The target was a DUF3253 domain-containing protein from an unclassified Hoeflea, possibly one domain of the full protein.

Target sequence: MLRTVILELLAARAPGKSISPSEAARTLAGSDERQWSRLMKPLRAVAVEMAKAGELEMRRKNKVVDASSFRGVYRLALPASAPPVPVPADR

Starting nanobody, numbered sequentially along the chain: QVQLVESGGGLVQAGGSLRLSCAASGSRLRLYYVGWYRQAPGKQRELVAAINAFGDITYADSVKGRFTLSRDNAKNTVYLQMNSLKPEDTAVYYCNVQILEDYWGQGTQVTVSS

Here is the predicted structure of the unmutated complex.
Amino acid sequence: MLRTVILELLAARAPGKSISPSEAARTLAGSDERQWSRLMKPLRAVAVEMAKAGELEMRRKNKVVDASSFRGVYRLALPASAPPVPVPADR
Amino acid sequence: QVQLVESGGGLVQAGGSLRLSCAASGSRLRLYYVGWYRQAPGKQRELVAAINAFGDITYADSVKGRFTLSRDNAKNTVYLQMNSLKPEDTAVYYCNVQILEDYWGQGTQVTVSS
């Protein structure tokens, strides 16, 4: 679920642009902060695994960071060299 | 391209019932926060009911106990069962999903006569 939503949001964003994890959380849970904030930790964990697999980049201040060792605010983007977003998930 | 099509509106007497449907294409509604909104003439659009990706449902206070939101993931459709309708429920009803930007249907008119 989280991986699929991240990929769909990145595909919907203009090429080269990023999304914030709070944008992804609100898309899933709605605008109530008490609901979407609970997704921030699971989203980070999924994003770290996706970054390790080369499916996205985690960025801080518009620079790619090492998913395993950074702290603080981050954004998600498709890797600059990655092919376009994959089409229909295996479901 | 995401498209939403509302249906099920109409004219009904007070105390009656209607069931609205919002069928989607181009996106799977089960993954997202989906809302029913309504707008009466001269009023601002207001949230009526919403369902999130986890199945949690929220209702506006004015409709609690009378309206029931449901989702059929196989048909990619969200429903709004409206019971005990009142003239104050008269409005155009819209469904909405936000996937970075808002997607709205064309709306379906609900008119409740006294």
């Amino acid at each position: 679920m989280l991986r699929t939503v991240i990929l769909e949001l990145l595909a919907a964003r203009a090429p080269g642009k990023s999304i914030s994890p709070s944008e992804a959380a609100r898309t899933l849970a709605g605008s109530d902060e008490r609901q979407w904030s609970r997704l921030m930790k699971p989203l980070r964990a999924v994003a770290v695994e996706m970054a390790k697999a080369g499916e996205l980049e985690m960025r801080r201040k518009n620079k790619v960071v090492d998913a395993s060792s950074f702290r603080g605010v981050y954004r998600l983007a498709l890797p600059a060299s990655a092919p376009p977003v994959p089409v229909p998930a295996d479901r | 391209q995401v498209q939403l099509v509302e249906s099920g509106g109409g004219l009904v007497q007070a105390g009656g019932s209607l069931r609205l449907s919002c069928a989607a294409s181009g996106s799977r509604l089960r993954l997202y926060y989906v809302g029913w909104y309504r707008q009466a003439p001269g009023k601002q659009r207001e949230l009526v009911a919403a369902i999130n990706a986890f199945g949690d449902i929220t209702y506006a206070d004015s409709v609690k106990g009378r309206f029931t939101l449901s989702r059929d993931n196989a048909k990619n459709t969200v429903y709004l069962q409206m019971n005990s309708l009142k003239p104050e429920d008269t409005a155009v009803y819209y469904c909405n999903v936000q996937i970075l930007e808002d997607y709205w249907g064309q709306g379906t008119q609900v008119t409740v006569s006294s």

All structures were computed rather than measured, as was each verdict on whether a change strengthened, weakened or preserved binding.

The first mutant carried Q98->W in the binder's CDR3. Q98 had no assignable contacts, since the starting nanobody could not be placed reliably on the target. Predicted affinity increased. W98 lay against target E23 and R26, where a broad ring could plausibly cover the aliphatic parts of both side chains. This became the working design.

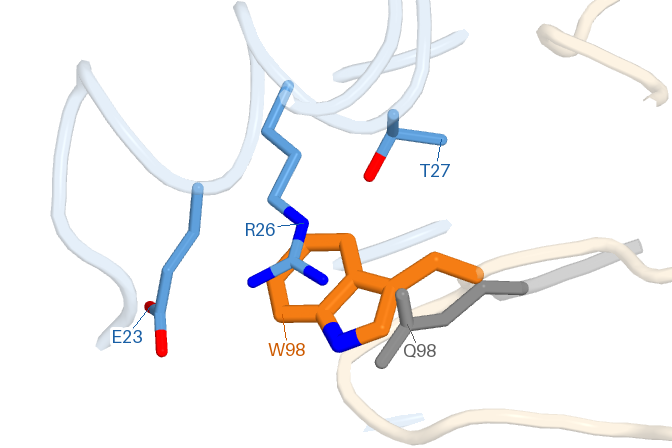
Q98->W near target E23, R26 and T27, with the old side chain gray, the new one orange and target residues blue. These views use one predicted model apiece and draw its polar contacts as dashes; only those that persist from model to model count as bonds in the text.

W98->E then replaced that ring over target E23 and R26 with an acid. The calculation strongly disfavored it, and no dependable binding mode remained. Glutamate probably offered too little nonpolar surface and may have been repelled by E23. W98 stayed.

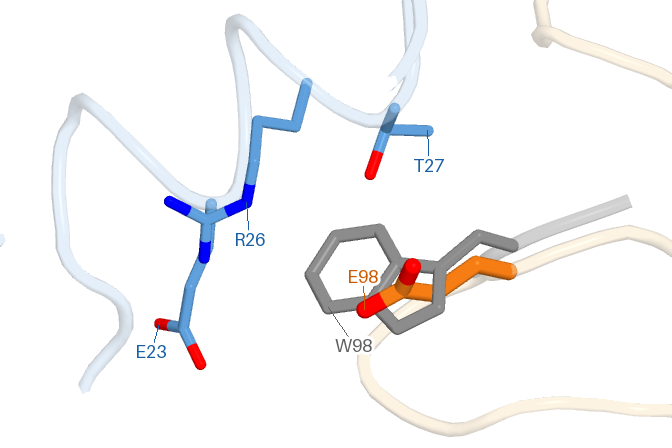
W98->E with target E23, R26 and T27.

In CDR2, N52->R altered a residue that only grazed target L28 and A29. Predicted binding was stronger. R52 hydrogen-bonded to the backbone of target A29 and packed against A29 and Q35, suggesting that its length brought a donor within reach of the main chain. In CDR1, binder R28 lost a salt bridge to target E8, while L29 gained contact with E8 and Y32 with M1 and V5. R52 was carried forward.

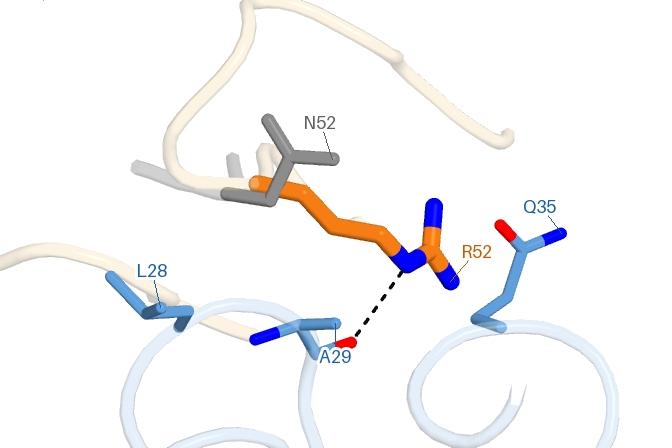
N52->R with target L28, A29 and Q35.

The next mutant paired R28->K with W98->K. Binder R28 had no stable contact, whereas W98 covered target E23 and R26 and made a backbone hydrogen bond to T27. The pair was expected to hurt badly and was dropped. K28 remained unengaged, K98 lay along target R26, T27 and G30, and CDR1 traded several contacts. Placing a positive charge beside R26 was a likely cost, though the two changes were not separated here.

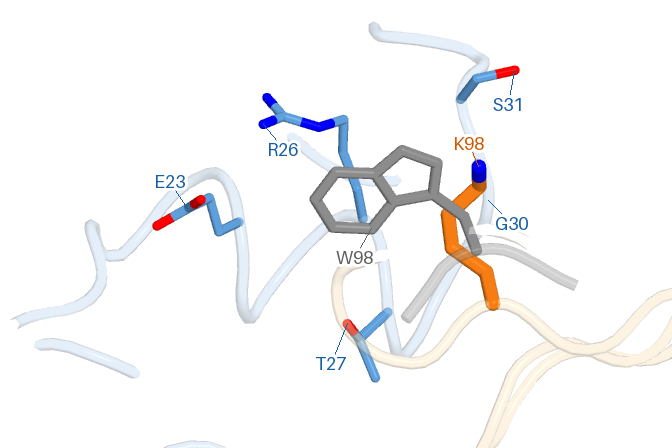
W98->K with target E23, R26, T27, G30 and S31.

R52->N and W98->K were combined next, altering both the arginine at target A29 and Q35 and the ring at E23 and R26. Predicted affinity decreased sharply, and the nanobody had no reliable placement. This sequence differed from the first mutant only at position 98, so lysine appeared to be a poor substitute for tryptophan in its own right. Neither change was kept.

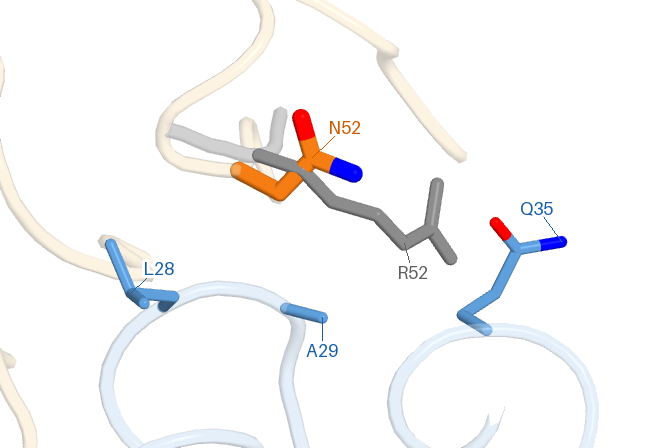
R52->N with target L28, A29 and Q35.

L100->Y enlarged a CDR3 residue that rested on target L9, R13 and E23. It was predicted to be highly deleterious, and L100 stayed. Y100 retained those neighbors, added I19 and hydrogen-bonded to the L9 backbone, so its own contacts did not explain the result. CDR1 shifted, however: R28 engaged target E8 and P88, while L29 lost E8 and Y32 lost M1 and V5. The ring may have been hard to accommodate alongside CDR1 as it then stood.

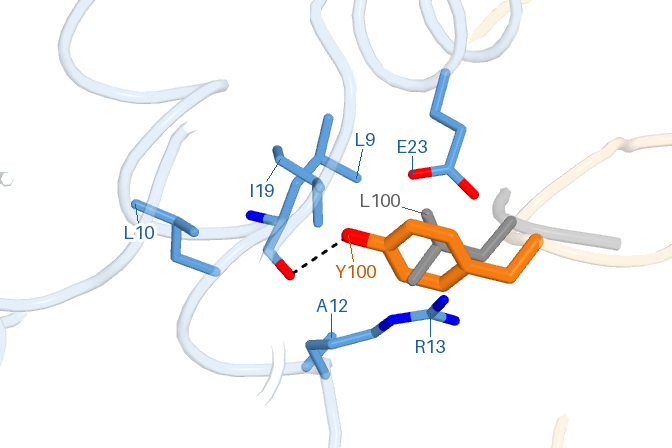
L100->Y with target L9, R13, I19 and E23.

Y33->K changed a CDR1 residue that lay over target A29 and G30 and shared a main-chain hydrogen bond with T27. Predicted binding was much weaker, with no well-defined complex. Alanine and glycine offer a flat surface with no charged partner, which probably suited a ring better than a lysine. The working design kept Y33.

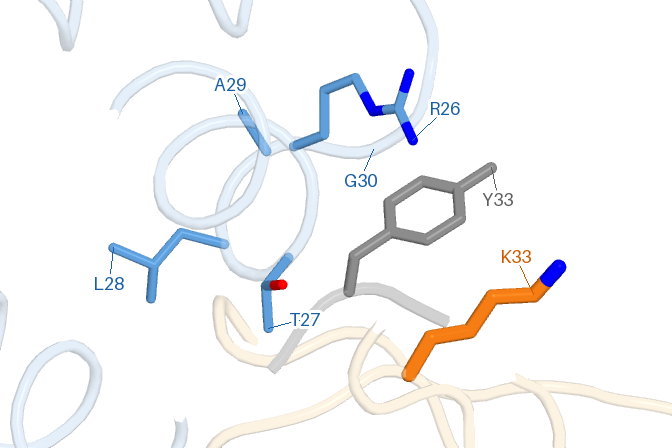
Y33->K with target T27, A29 and G30.

Its neighbor was shortened by Y32->S. Binder Y32 had spanned target M1, V5, E8, T27 and L28 and hydrogen-bonded to E8. The change was heavily disfavored by the calculation and was discarded. No reliable arrangement emerged, presumably because serine was too small to fill this largely nonpolar site.

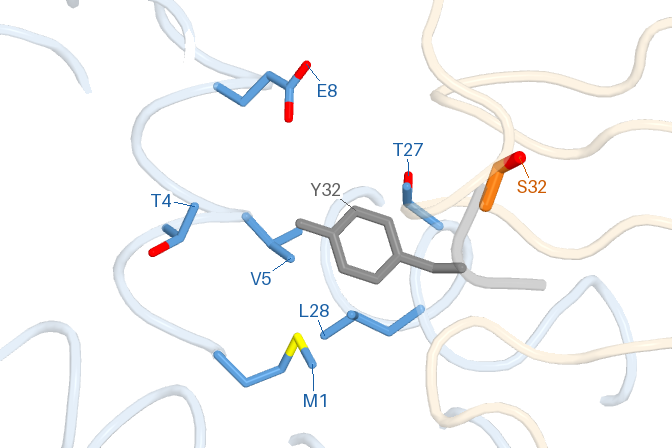
Y32->S with target M1, V5, E8, T27 and L28.

L29->Q and L100->T made two binder leucines polar, the first touching target E8 and the second L9, R13 and E23. Predicted affinity fell steeply. Q29 made no lasting contact, T100 merely brushed R13 and E23, and W98 lost its backbone hydrogen bond to target T27. Reduced packing at either site could have been responsible, and both leucines stayed.

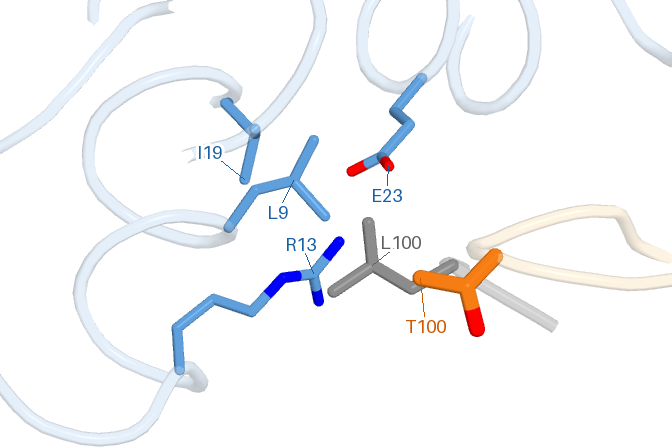
L100->T with target L9, R13, I19 and E23.

D102->E lengthened a CDR3 acid that had only marginal contact with target R26. The change was expected to help and joined the working design. E102 had no persistent contact of its own, so any effect was probably indirect. Binder L29 gained target A12, and W98 moved from E23 toward G30 and S31, giving up its hydrogen bond to T27. Y32 also lost M1. The contacts did not establish why this exchange was preferred.

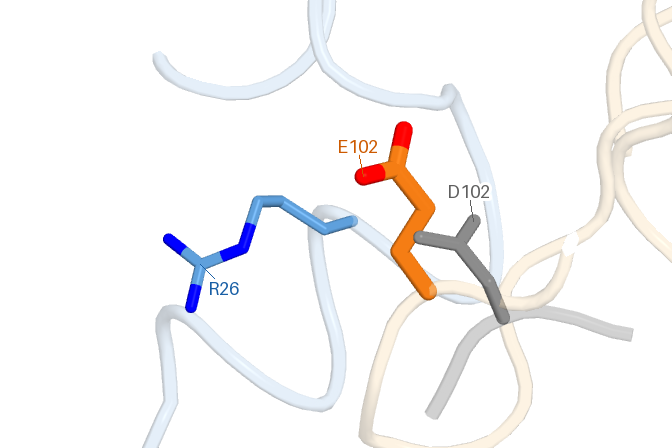
D102->E with target R26.

Y32->F was then combined with L100->Y. Binder Y32 packed against target V5, T27 and L28 and hydrogen-bonded to E8. L100 touched L9, I19 and E23 and made a backbone hydrogen bond to T27. The calculation favored the pair, and both changes were adopted.

F32 packed against target V5, E8, T27 and L28. Y100 kept the T27 bond, lay against L9, R13 and I19, and hydrogen-bonded to the backbones of L9 and R13. Binder R30 gained a salt bridge to target E8, R28 reached A12 and F54 reached V5, although Y33 lost its main-chain bond to T27. Removing the hydroxyl at 32 may have freed E8 for R30. Since L100->Y alone had been disfavored earlier, its value seemed to depend on F32, E102 or both.

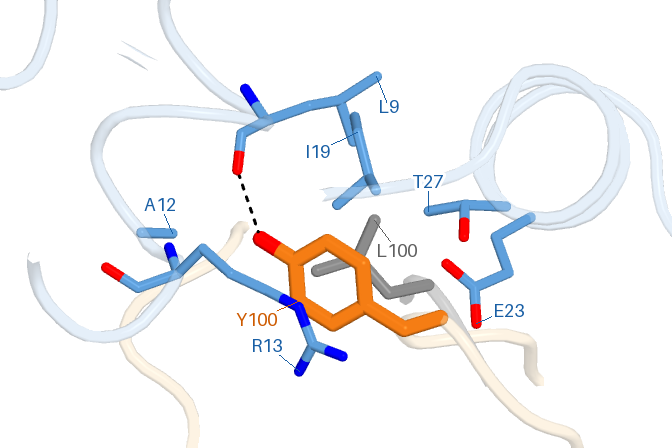
L100->Y with target L9, R13, I19 and T27.

D56->S altered a CDR2 residue at the fringe of target Q35. It was predicted to be neutral. Serine touched Q35 just as lightly, suggesting that this edge position contributed little. The working design retained D56.

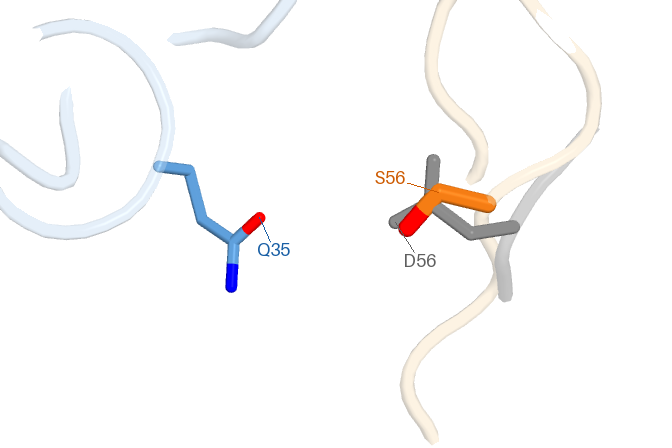
D56->S with target Q35.

R30->W put an aromatic residue in place of the CDR1 arginine that paired with target E8. Predicted binding was far weaker, and the complex could not be modelled reliably. Lost charge pairing or added bulk could each have accounted for this. R30 stayed.

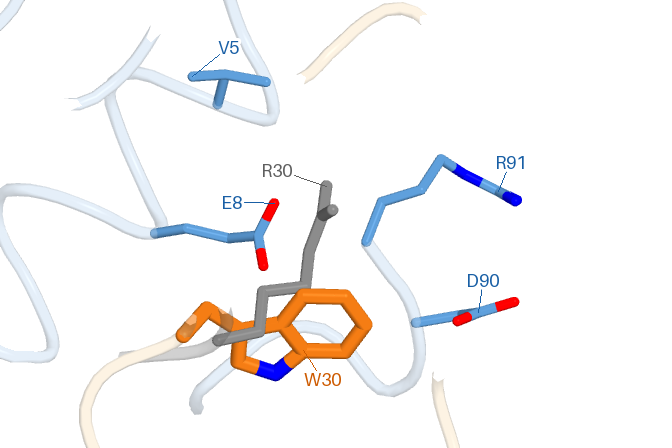
R30->W laid onto the earlier design's pose, with target V5, E8, D90 and R91.

R30->S replaced the same partner of target E8 with a small polar residue. This was also predicted to be strongly deleterious, left no settled placement and was set aside. With both large and small neutral residues disfavored, the missing salt bridge was the simplest shared explanation.

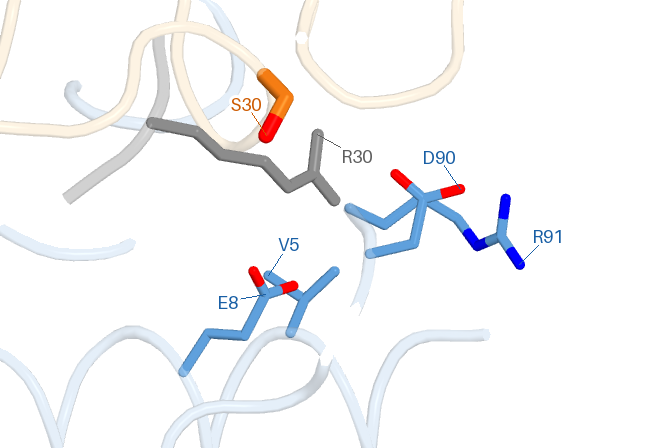
R30->S laid onto the earlier design's pose, with target V5, E8, D90 and R91.

F32->Y and Y33->K changed the adjacent CDR1 rings, one on target V5, E8, T27 and L28 and the other on A29 and G30. Predicted affinity decreased greatly, and no credible complex formed. K33 had been enough to do this in an earlier design, while the pairing of Y32 with Y100 had also fared poorly, so either change could have contributed. Neither was retained.

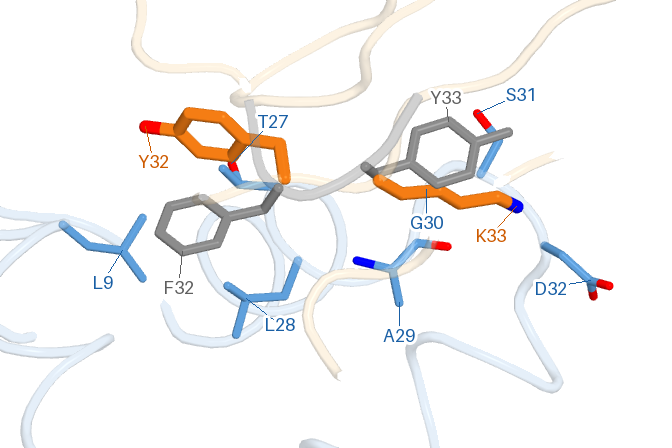
F32->Y and Y33->K laid onto the earlier design's pose, with target T27, L28, A29 and G30.

R52->Y exchanged the arginine that hydrogen-bonded to the target A29 backbone and lay against A29 and Q35. It was expected to hurt considerably, and the nanobody lost its defined position. A rigid ring probably could not reproduce the reach and hydrogen-bond geometry of arginine. R52 remained.

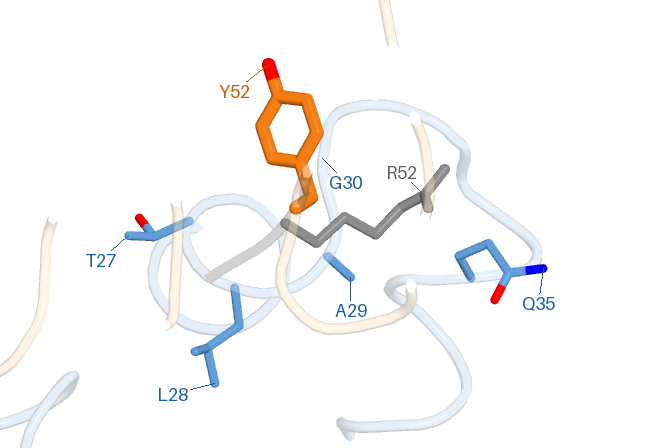
R52->Y with target L28, A29 and Q35.

F54->L trimmed the CDR2 ring covering target M1, L2 and V5. The calculation disfavored it by a wide margin and yielded no trustworthy placement. Nonpolar character alone seemed insufficient, perhaps because this patch needed the broader face of phenylalanine. F54 was kept.

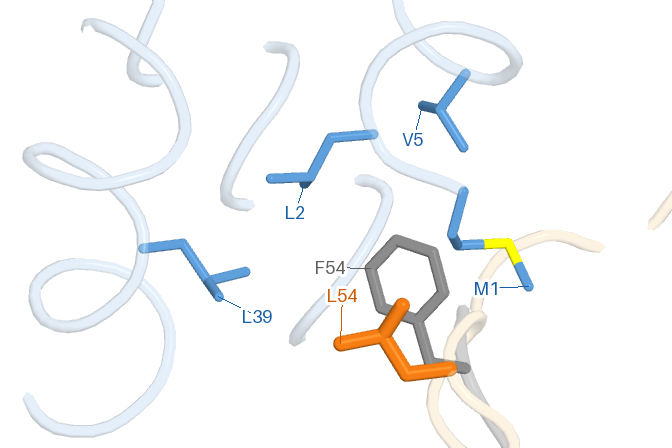
F54->L with target M1, L2 and V5.

W98->V shrank the residue that now lay on target R26, T27, G30 and S31 and hydrogen-bonded to S31. Predicted binding was essentially unchanged. Valine lost S31 but still packed against R26, T27 and G30. Given the earlier results with glutamine, glutamate and lysine, nonpolar character seemed to matter more than size, at least in this more developed interface. The working design kept W98.

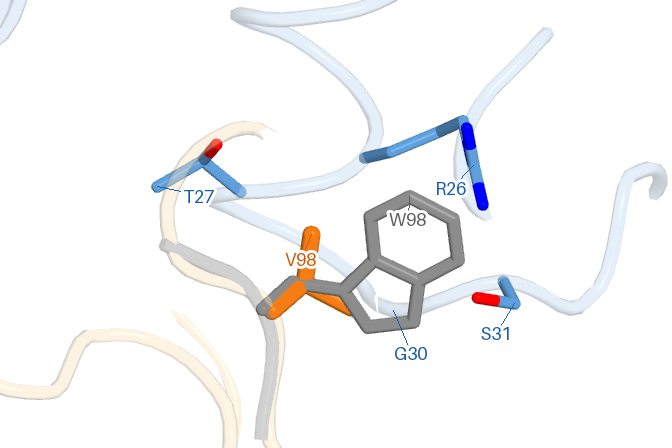
W98->V with target R26, T27, G30 and S31.

L29->F came together with Y100->D. Binder L29 rested on target L9 and A12, while Y100 packed against L9, R13 and I19 and hydrogen-bonded to the target at L9, R13 and T27. The pair was predicted to be severely deleterious and was rejected, with no stable placement found. Aspartate probably gave up the packing of the ring, and phenylalanine may have crowded L9 and A12, but their effects could not be separated.

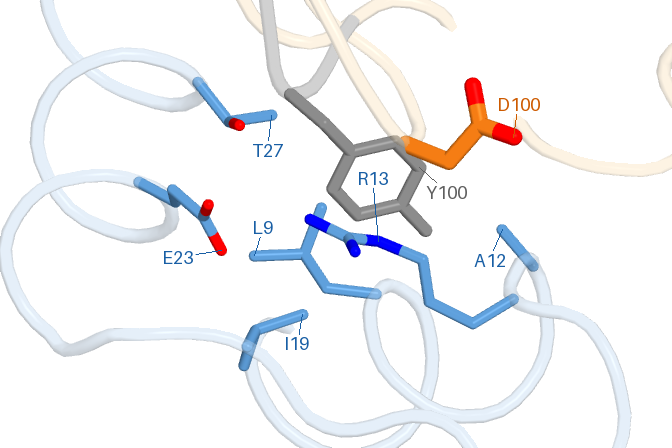
Y100->D with target L9, R13, I19 and T27.

The best design overall carried Y32->F, N52->R, Q98->W, L100->Y and D102->E. Its predicted binding was far stronger than that of the starting nanobody, and its interface was modelled with confidence. In that model, binder R28 also hydrogen-bonded to the backbone of target A12, A53 shared a main-chain bond with L28, and E102 hydrogen-bonded to S31.

Final sequence: QVQLVESGGGLVQAGGSLRLSCAASGSRLRLFYVGWYRQAPGKQRELVAAIRAFGDITYADSVKGRFTLSRDNAKNTVYLQMNSLKPEDTAVYYCNVWIYEEYWGQGTQVTVSS

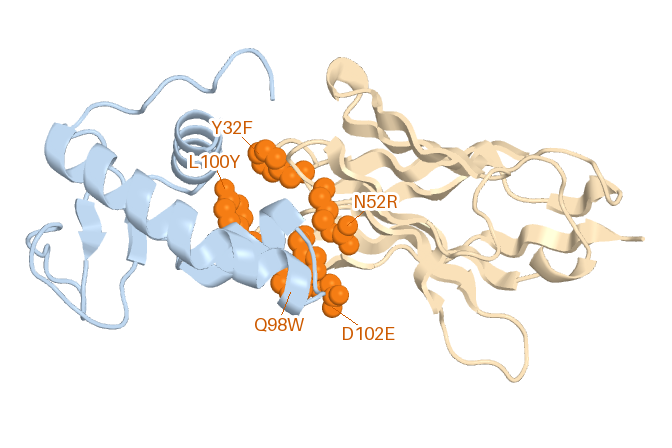
The whole final complex, with the target pale blue, the binder pale orange and side chains that differ from the start as orange spheres.

The predictions favored a binder that covered the target's helical surface with rings: F32 on V5, T27 and L28, Y33 on A29 and G30, and F54 on M1, L2 and V5. Y100 suited target L9, R13 and I19, but was favored only in the design that also had F32 and E102. Two binder arginines supplied polar anchors, R30 to target E8 and R52 to the A29 backbone. Position 98 preferred a nonpolar side chain against target R26, T27 and G30, with valine serving about as well as tryptophan. Glutamate was preferred to aspartate at 102, while 56 tolerated serine. The calculations argued against charge at 98, lysine at 33, smaller side chains at 32 or 54, and giving up the arginine at 30 or 52.